# Minibinder mutations against a fungal VOC domain protein

Target sequence: MASPDSANGHKFLHTALRVTDIEKSVEFYSGLFNMKILYRRELDTATLVFLGHSDAAAPERPLMSREGVLELVAAKGKSQTIAGIGFGSTSHFIKMAFSVPDLPTTVKQLKCQNVKVVNDVGVDEFTEAVASFMDCKLTDLNSDKELRDALKPVCFVEDPNGYLIEIVQS

Starting binder sequence: RPPGDETEEELVAAALEVAREAGLLDDPEKRAEVIRRARFVKSLGDDYKKKNPDYVPVEGIAEKVAAIVASV

Computed backbone of the complex, before any changes:
Amino acid sequence: MASPDSANGHKFLHTALRVTDIEKSVEFYSGLFNMKILYRRELDTATLVFLGHSDAAAPERPLMSREGVLELVAAKGKSQTIAGIGFGSTSHFIKMAFSVPDLPTTVKQLKCQNVKVVNDVGVDEFTEAVASFMDCKLTDLNSDKELRDALKPVCFVEDPNGYLIEIVQS
Amino acid sequence: RPPGDETEEELVAAALEVAREAGLLDDPEKRAEVIRRARFVKSLGDDYKKKNPDYVPVEGIAEKVAAIVASV
Repeated sequence: MASPDSANGHKFLHTALRVTDIEKSVEFYSGLFNMKILYRRELDTATLVFLGHSDAAAPERPLMSREGVLELVAAKGKSQTIAGIGFGSTSHFIKMAFSVPDLPTTVKQLKCQNVKVVNDVGVDEFTEAVASFMDCKLTDLNSDKELRDALKPVCFVEDPNGYLIEIVQS
Repeated sequence: RPPGDETEEELVAAALEVAREAGLLDDPEKRAEVIRRARFVKSLGDDYKKKNPDYVPVEGIAEKVAAIVASV
């Protein structure tokens, strides 16, 4: 499968996340979301892992021409504070998203593998965690019919670092 | 058994038994993956419980093992 050709030639390649335990993060994304390690580098200051989905039609596509790539960065320094863990006032990153072919089955399997579900599919009331990510009061979130309708078919989970993951039915 | 009561060793052993029954263990890469996934699942649950004391896992060991093996 070739990536879509952009009419202007620009591409959005990868997004980088700081992680604490690189192997645990790799297990989450590769084991539960079927991503593969595309490239791994051990620097003196950090371990870098680039994850993506297999492309059987273009297995030799170079890293710098792939879209939908996640870069994990585990710093080797003394203080390993991760911005975005527990979402706070200093973090402006909100979420990543995956689409999956069978959302109900995926969510059940994630729960069974101890993934924290922040908000399940189809719930009538959202959690304080969702309100925090949306930067609004919970009462405003639950009274906004258009937003509630948009979020109802979506599942939110946390990755091992506390980053929010949106999961939708493809 | 209460959800989350299992030790890492118990979860690994149970996952390997189900993987053996599914015929996965003739492949040493699959064997390693089952062990790695079971340890990951235990670690993830421990971290979430430590970080969020109100977190209560609802799935028992049998459900966890089935999901682990299906994901390998």

## The site

The target is a VOC domain-containing protein from the Leotiomyceta fungi, possibly one domain of a longer chain. The 72-residue minibinder lays its second helix across the target's Lys24, Glu27 and Phe28 and the stretch from Gln113 to Lys116. Its third helix and the preceding loop meet the target's Cys112.

None of these binders has been made or assayed, and all structures and binding effects are computed. Each variant is built from and compared with the working design, meaning the best so far, which is initially the starting binder. Mutations always refer to the binder.

## Arg36Gln/Val41Ile/Lys64Pro

Arg36Gln/Val41Ile/Lys64Pro is predicted to destabilize the complex severely, and no reliable binding mode emerges. Gln36 lacks the charge that pairs Arg36 with the target's Glu27, and Ile41 adds bulk where valine fits against the target's Gln113 and Asn114. Lys64 only grazes the target, but proline there may distort the third helix.

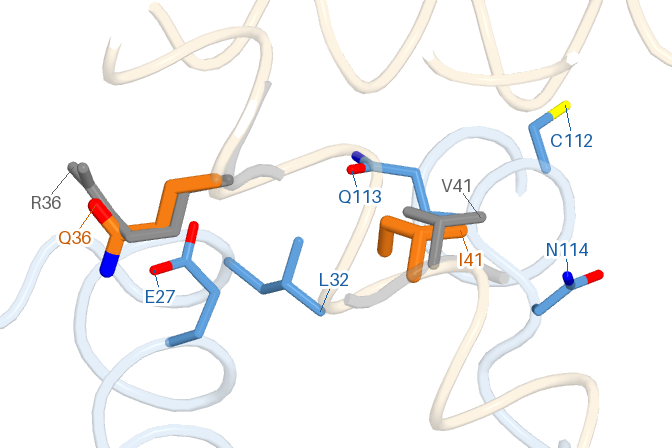
Val41Ile and Arg36Gln overlaid on the earlier pose near target Glu27, Gln113 and Asn114, with old side chains gray, new ones orange and target residues blue. In every panel, a dashed line is a polar contact in that particular model; a bond that most other predictions lack is treated as absent in the text.

## Gly45Arg/Lys51Glu/Asn52Arg

With Gly45Arg/Lys51Glu/Asn52Arg, the predicted complex is far less stable and its geometry is uncertain. Gly45 merely brushes the target's Asn114, and Lys51 and Asn52 have no lasting contacts, so lost interactions explain little. The new charges may be mismatched, with Glu51 near the target's Glu158 and Arg52 near its Lys116.

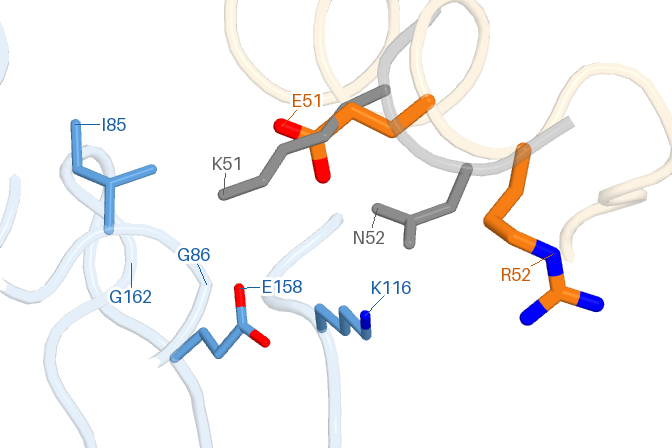
Asn52Arg and Lys51Glu overlaid on the earlier pose near target Lys116 and Glu158.

## Phe40His/Val41Asp/Ala67Gln

Phe40His/Val41Asp/Ala67Gln is expected to destabilize the complex greatly, leaving the binder without a clear position. In the working design, Phe40 lies against the target's Lys24, Glu27, Phe28 and Leu32, while Val41 and Ala67 rest on the Cys112 to Asn114 stretch. All three replacements are more polar, and burying them probably costs favorable interactions with water.

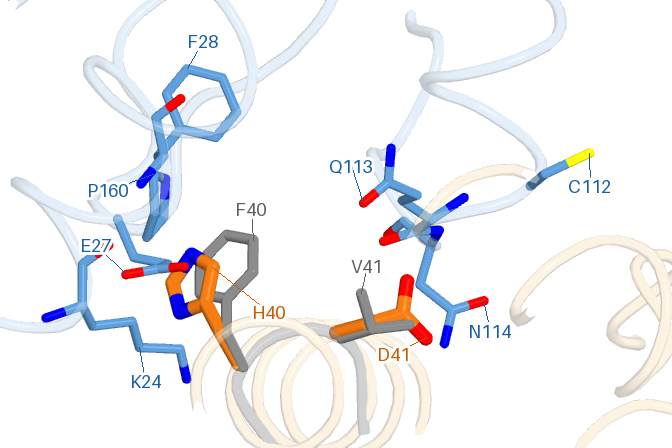
Phe40His and Val41Asp overlaid on the earlier pose near target Phe28, Gln113 and Asn114.

## Arg37Asn/Ser43Glu/Ile68Asn

For Arg37Asn/Ser43Glu/Ile68Asn, the prediction is a large loss of stability, with no dependable placement. Asn37 cannot reproduce Arg37's salt bridge to the target's Glu27, and Asn68 replaces a hydrophobic residue that may support the binder's fold. Glu43 could in principle pair with the target's Lys24, to which Ser43 hydrogen-bonds, but no benefit is evident.

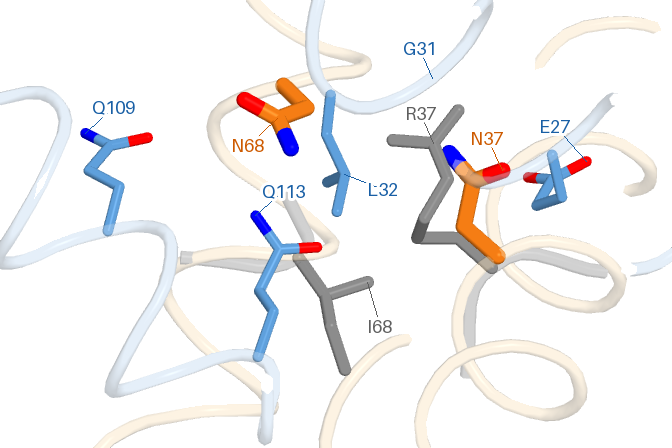
Arg37Asn and Ile68Asn overlaid on the earlier pose near target Glu27, Gly31 and Gln113.

## Lys51Arg/Asn52Asp/Val56Lys/Gly60Thr

Lys51Arg/Asn52Asp/Val56Lys/Gly60Thr is predicted to stabilize the complex, and this variant becomes the working design. None of the four original residues holds a steady contact. Now Arg51, at the end of the second helix, forms a salt bridge with the target's Glu158 and a hydrogen bond to its Pro160 backbone. Asp52, in the following loop, pairs with the target's Lys116.

Nearby, the binder's Tyr48 gains contact with Glu158 and its Leu44 with the target's Phe28, although Leu44 leaves Asn114. Lys56 and Thr60 stay clear of the target. The complementary charges are the likeliest source of the gain, though no mutation is tried alone.

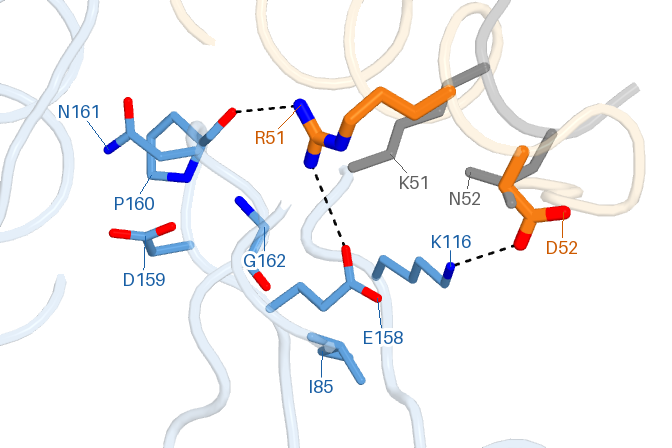
Lys51Arg and Asn52Asp with target Lys116, Glu158 and Pro160.

## Phe40His/Arg51Ala/Glu59Gln

Phe40His/Arg51Ala/Glu59Gln sharply destabilizes the modelled complex, which has no well-defined arrangement. Alanine cannot make Arg51's bonds to the target's Glu158 and Pro160, and histidine again puts a smaller, more polar ring beside the target's Phe28. Gln59 keeps the shape of a loop residue that rests on the target's Lys111 and Cys112, but loses its charge.

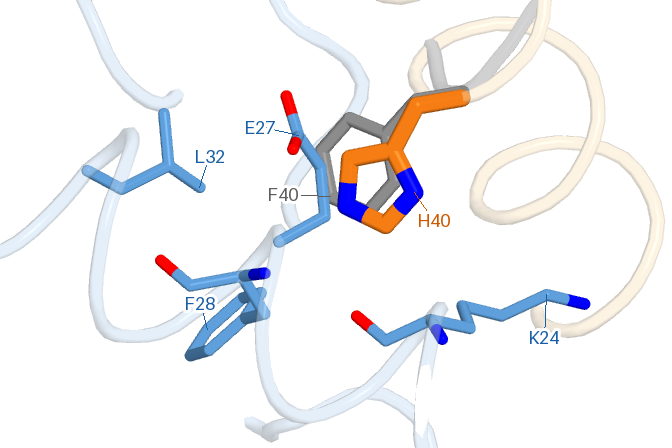
Phe40His overlaid on the earlier pose near target Lys24, Glu27, Phe28 and Leu32.

## Lys42Gln/Arg51Glu/Lys64Gly

A large destabilization is predicted for Lys42Gln/Arg51Glu/Lys64Gly, and the binder cannot be placed with confidence. Glu51 would face the like charge of the target's Glu158. Gly64 removes the side chain that now hydrogen-bonds to the target's Asn114 and may also loosen the third helix. Lys42 has only a marginal contact to lose.

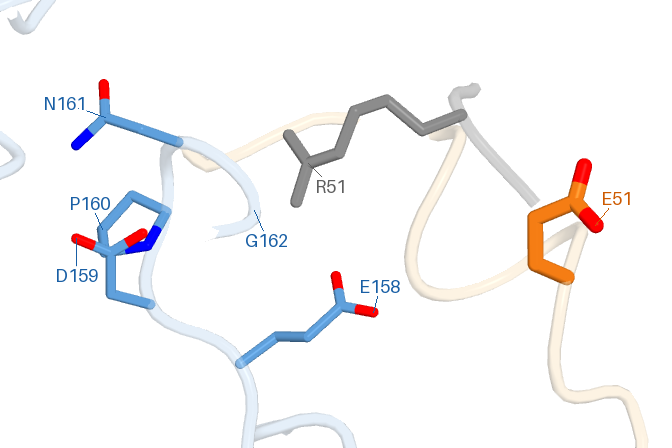
Arg51Glu overlaid on the earlier pose near target Glu158, Asp159 and Pro160.

## Lys42Val/Tyr48Arg/Glu59Asp/Ala67Ser

Lys42Val/Tyr48Arg/Glu59Asp/Ala67Ser is predicted to destabilize the complex, so the working design stands. Tyr48 covers the target's Asn114, Val115, Lys116 and Glu158 and hydrogen-bonds to the Glu158 backbone, whereas Arg48 touches only Lys116. The shorter Asp59 no longer reaches the target's Lys111, and Val42 makes no lasting contact.

Ser67 adds hydrogen bonds to the target's Gln109 and Gln113. These apparently do not make up for the losses, of which the tyrosine's broad packing looks the largest.

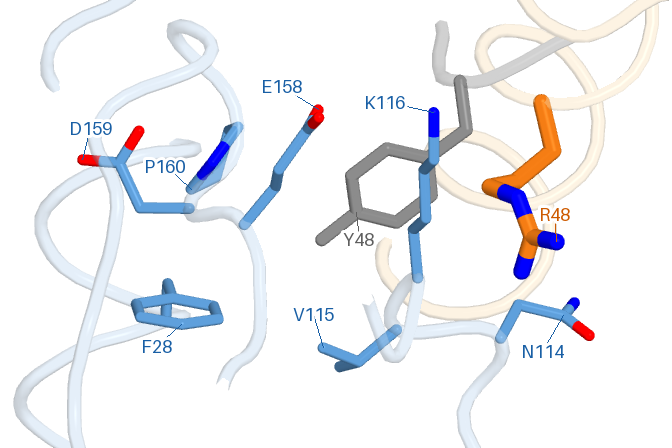
Tyr48Arg with target Asn114, Val115, Lys116 and Glu158.

## Arg36His/Arg37Val/Lys64Phe

With Arg36His/Arg37Val/Lys64Phe, predicted stability falls steeply and the docking becomes unreliable. Both arginines form salt bridges with the target's Glu27, and Arg37 also hydrogen-bonds to its Gln113. Valine and a mostly neutral histidine are poor substitutes for those long, positive side chains. Phe64 cannot supply Lys64's hydrogen bond to the target's Asn114 either.

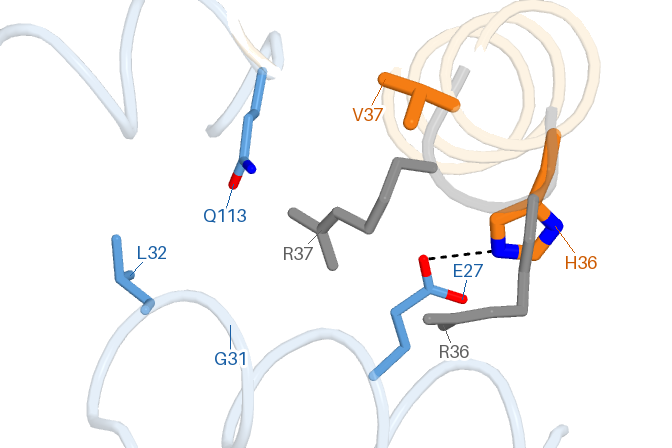
Arg37Val and Arg36His with target Glu27, Gly31, Leu32 and Gln113.

## Phe40Met/Lys42Tyr/Asp52Asn/Glu59Phe

Phe40Met/Lys42Tyr/Asp52Asn/Glu59Phe is computed to destabilize the complex heavily, with no trustworthy binding mode. Met40 is hydrophobic but lacks a flat ring to set against the target's Phe28, and Asn52 gives up the charge that pairs with the target's Lys116. Tyr42 and Phe59 add bulk near the target's Asn114 and Cys112, with unknown effect.

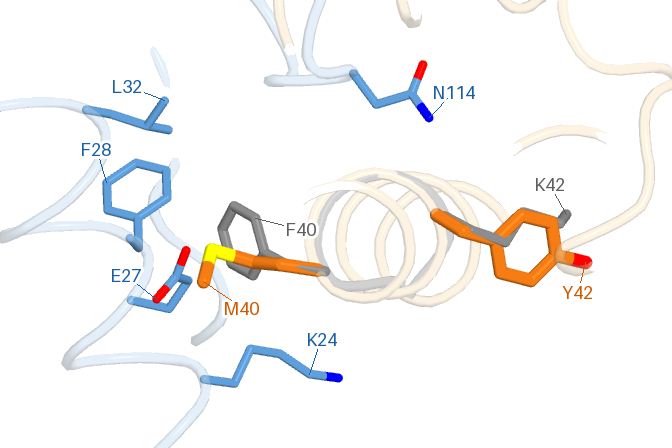
Phe40Met and Lys42Tyr overlaid on the earlier pose near target Glu27, Phe28 and Asn114.

## Phe40Leu/Gly45Gln/Arg51Ile/Glu59Pro

The complex is predicted to be much less stable with Phe40Leu/Gly45Gln/Arg51Ile/Glu59Pro, and its structure is unresolved. Leu40 is another nonaromatic substitute beside the target's Phe28, and Ile51 has no polar group for the target's Glu158. Gln45 may crowd the target's Asn114, while Pro59 may reshape the binder's loop.

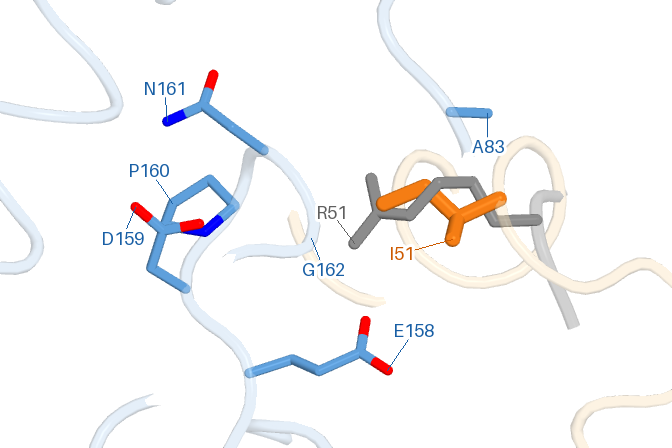
Arg51Ile with target Glu158, Asp159, Pro160 and Asn161.

## Arg36Glu/Asp47Leu/Glu59Lys/Ala67Trp

Arg36Glu/Asp47Leu/Glu59Lys/Ala67Trp brings a large predicted destabilization and no convincing placement. The charge reversals would set Glu36 against the target's Glu27 and Lys59 against its Lys111. Leu47 cannot keep Asp47's salt bridge to the target's Lys24, and Trp67 is much larger than the alanine resting on the target's Cys112. Repulsion is plausible, but the effects cannot be separated.

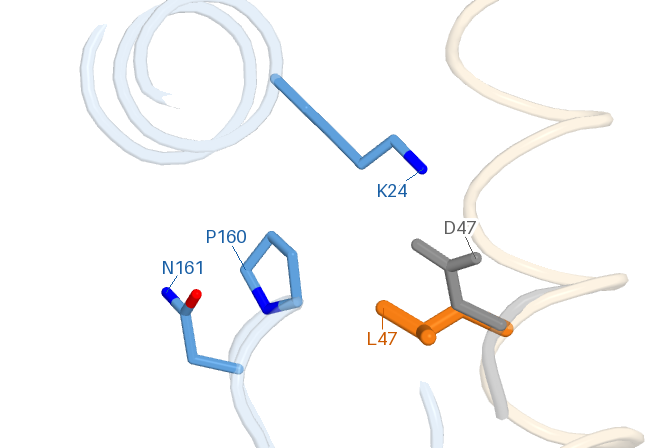
Asp47Leu overlaid on the earlier pose near target Lys24, Pro160 and Asn161.

## Ser43Tyr/Asp47Gln/Ala67Tyr

Ser43Tyr/Asp47Gln/Ala67Tyr stabilizes the predicted complex and is carried forward as the working design. On the third helix, Ala67 touches only the target's Cys112, whereas Tyr67 lies against both Cys112 and Gln109 and hydrogen-bonds to Gln109. On the second helix, Tyr43 packs against the target's Lys24 in place of the serine's hydrogen bond.

Gln47 gives up the salt bridge to Lys24 and only skims the target's Pro160. The binder's Arg37 also loses its bonds to the target's Glu27 and Gln113. The added aromatic packing seems to outweigh these lost polar interactions.

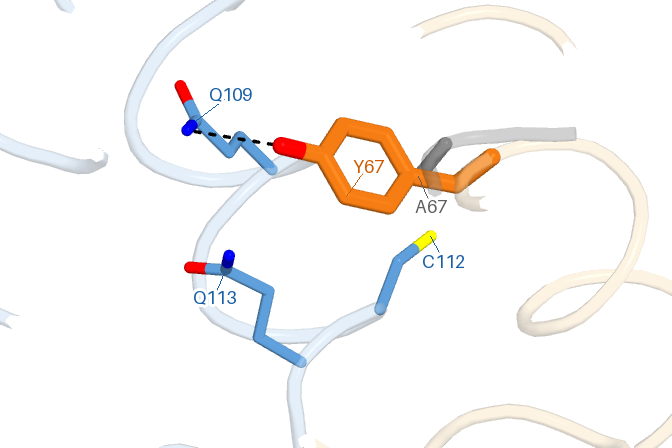
Ala67Tyr with target Gln109, Cys112 and Gln113.

## Arg39Lys/Tyr43Ser/Tyr67Ala

Arg39Lys/Tyr43Ser/Tyr67Ala is expected to destabilize the complex and is not kept. Ser43 regains its hydrogen bond to the target's Lys24, and Arg37 recovers its bonds to the target's Glu27 and Gln113, but Ala67 no longer reaches the target's Gln109. Position 39 has no steady contact with either side chain. Since Gln47 stays in place, the result points to one or both tyrosines as useful, without distinguishing them.

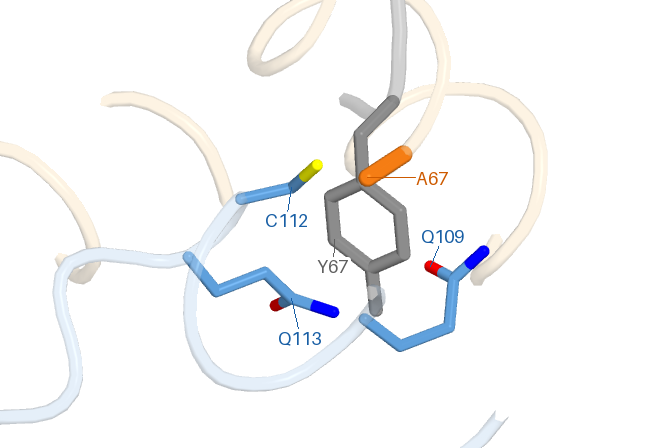
Tyr67Ala with target Gln109, Cys112 and Gln113.

## Phe40Val/Tyr48Arg/Asp52Ala

Predicted stability drops greatly with Phe40Val/Tyr48Arg/Asp52Ala, and the binder has no settled position. Val40 is probably too short to span the target's Lys24, Glu27 and Phe28. Arg48 removes the ring lying across the target's Lys116 and Glu158, and it brings positive charge near Lys116 just as Ala52 takes away that lysine's acidic partner.

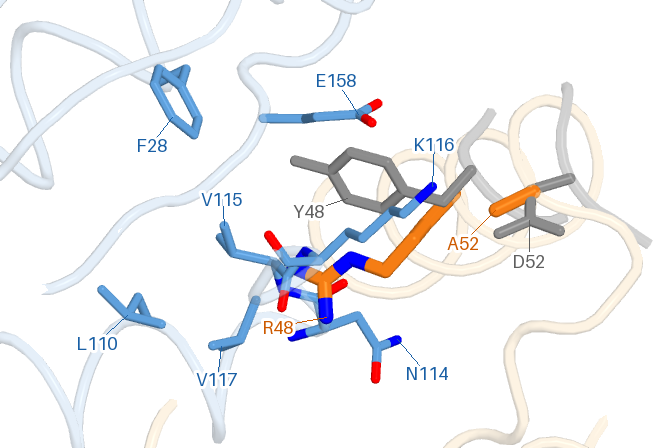
Tyr48Arg and Asp52Ala overlaid on the earlier pose near target Val115, Lys116 and Glu158.

## Tyr48Phe/Pro57Arg/Lys64Arg

Tyr48Phe/Pro57Arg/Lys64Arg is predicted to destabilize the complex severely. Phe48 touches the same target residues as tyrosine but lacks the hydroxyl that bonds to the Glu158 backbone. Arg64 stays against the target's Cys112 but loses the hydrogen bond to its Asn114. Arg57, like proline, only grazes Asn114.

In the binder's loop, Tyr55 shifts its hydrogen bond from the target's Asn114 backbone to that of Val117, and Glu59 leaves Cys112. Both the missing hydrogen bonds and a loop loosened without its proline may contribute, so the hydroxyl alone cannot be blamed.

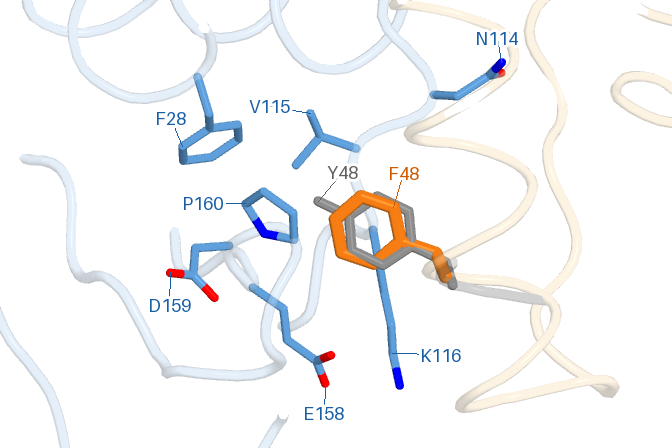
Tyr48Phe with target Asn114, Val115, Lys116, Glu158 and Asp159.

## Arg36Gly/Tyr48Arg/Pro57Tyr/Lys64Pro

For Arg36Gly/Tyr48Arg/Pro57Tyr/Lys64Pro, the modelled complex is far less stable and has no reliable geometry. Gly36 abandons the salt bridge to the target's Glu27, Arg48 replaces the tyrosine at its Glu158, and Pro64 cannot bond to its Asn114 as lysine does. Glycine and proline within helices, together with a loop lacking Pro57, may also disturb the binder's fold.

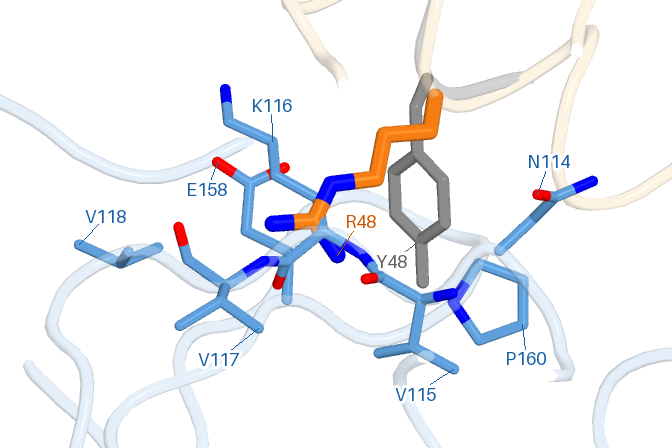
Tyr48Arg overlaid on the earlier pose near target Asn114, Lys116 and Glu158.

## Phe40Val/Tyr43Arg/Tyr48Phe

Phe40Val/Tyr43Arg/Tyr48Phe is predicted to destabilize the complex strongly, again without a clear binding mode. Val40 offers less surface to the target's Phe28, Arg43 would put positive charge beside its Lys24, and Phe48 lacks the hydroxyl for its Glu158 backbone. Any of these could account for the loss.

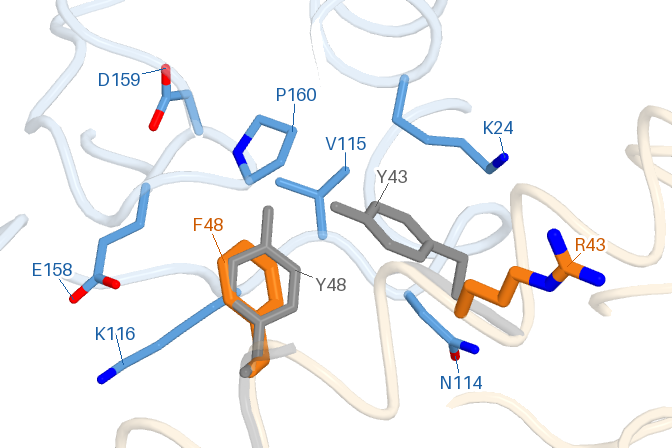
Tyr48Phe and Tyr43Arg overlaid on the earlier pose near target Lys24, Lys116 and Glu158.

## The resulting design

The best design combines Lys51Arg/Asn52Asp/Val56Lys/Gly60Thr with Ser43Tyr/Asp47Gln/Ala67Tyr. Its complex is predicted to be far more stable than the starting one, and its interface is modelled with confidence.

Final binder sequence: RPPGDETEEELVAAALEVAREAGLLDDPEKRAEVIRRARFVKYLGDQYKKRDPDYKPVETIAEKVAYIVASV

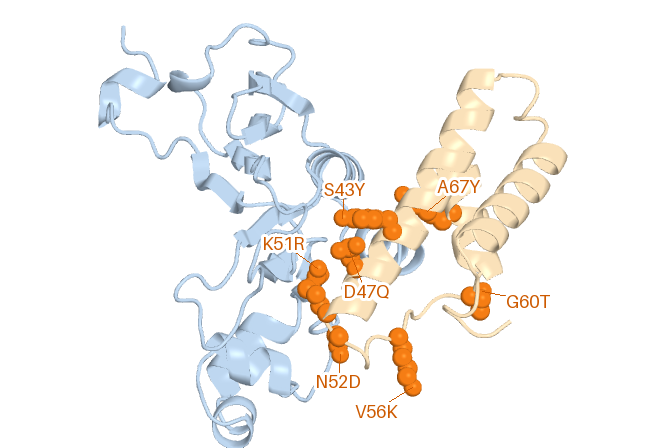
The whole final complex, with the target pale blue, the binder pale orange and side chains that differ from the start as orange spheres.

## What the target wants from a binder

The predictions favor aromatic anchors flanked by matched charges, though each preference is inferred from mutations made in groups. On the binder's second helix, Phe40 covers the target's Lys24, Glu27 and Phe28, supported by the aliphatic Val41 and Leu44. Tyr48 supplies both a ring for the Asn114 to Lys116 stretch and a hydroxyl for the Glu158 backbone. Every variant that replaces Phe40 or Tyr48 fares worse. Tyrosines at 43 and 67 extend the packing to the target's Lys24, Gln109 and Cys112.

Around these anchors, the models favor Arg36 opposite the target's Glu27, Arg51 opposite Glu158, Asp52 opposite Lys116 and Lys64 bonding to Asn114. The binder's Glu59 and Glu63 sit by the target's Lys111 and Lys108, respectively. The salt bridges from positions 37 and 47 appear dispensable when aromatic packing is added.

The predictions argue against placing like charges face to face, shrinking the anchors or making them more polar, and putting proline or glycine into the helices at 36 or 64.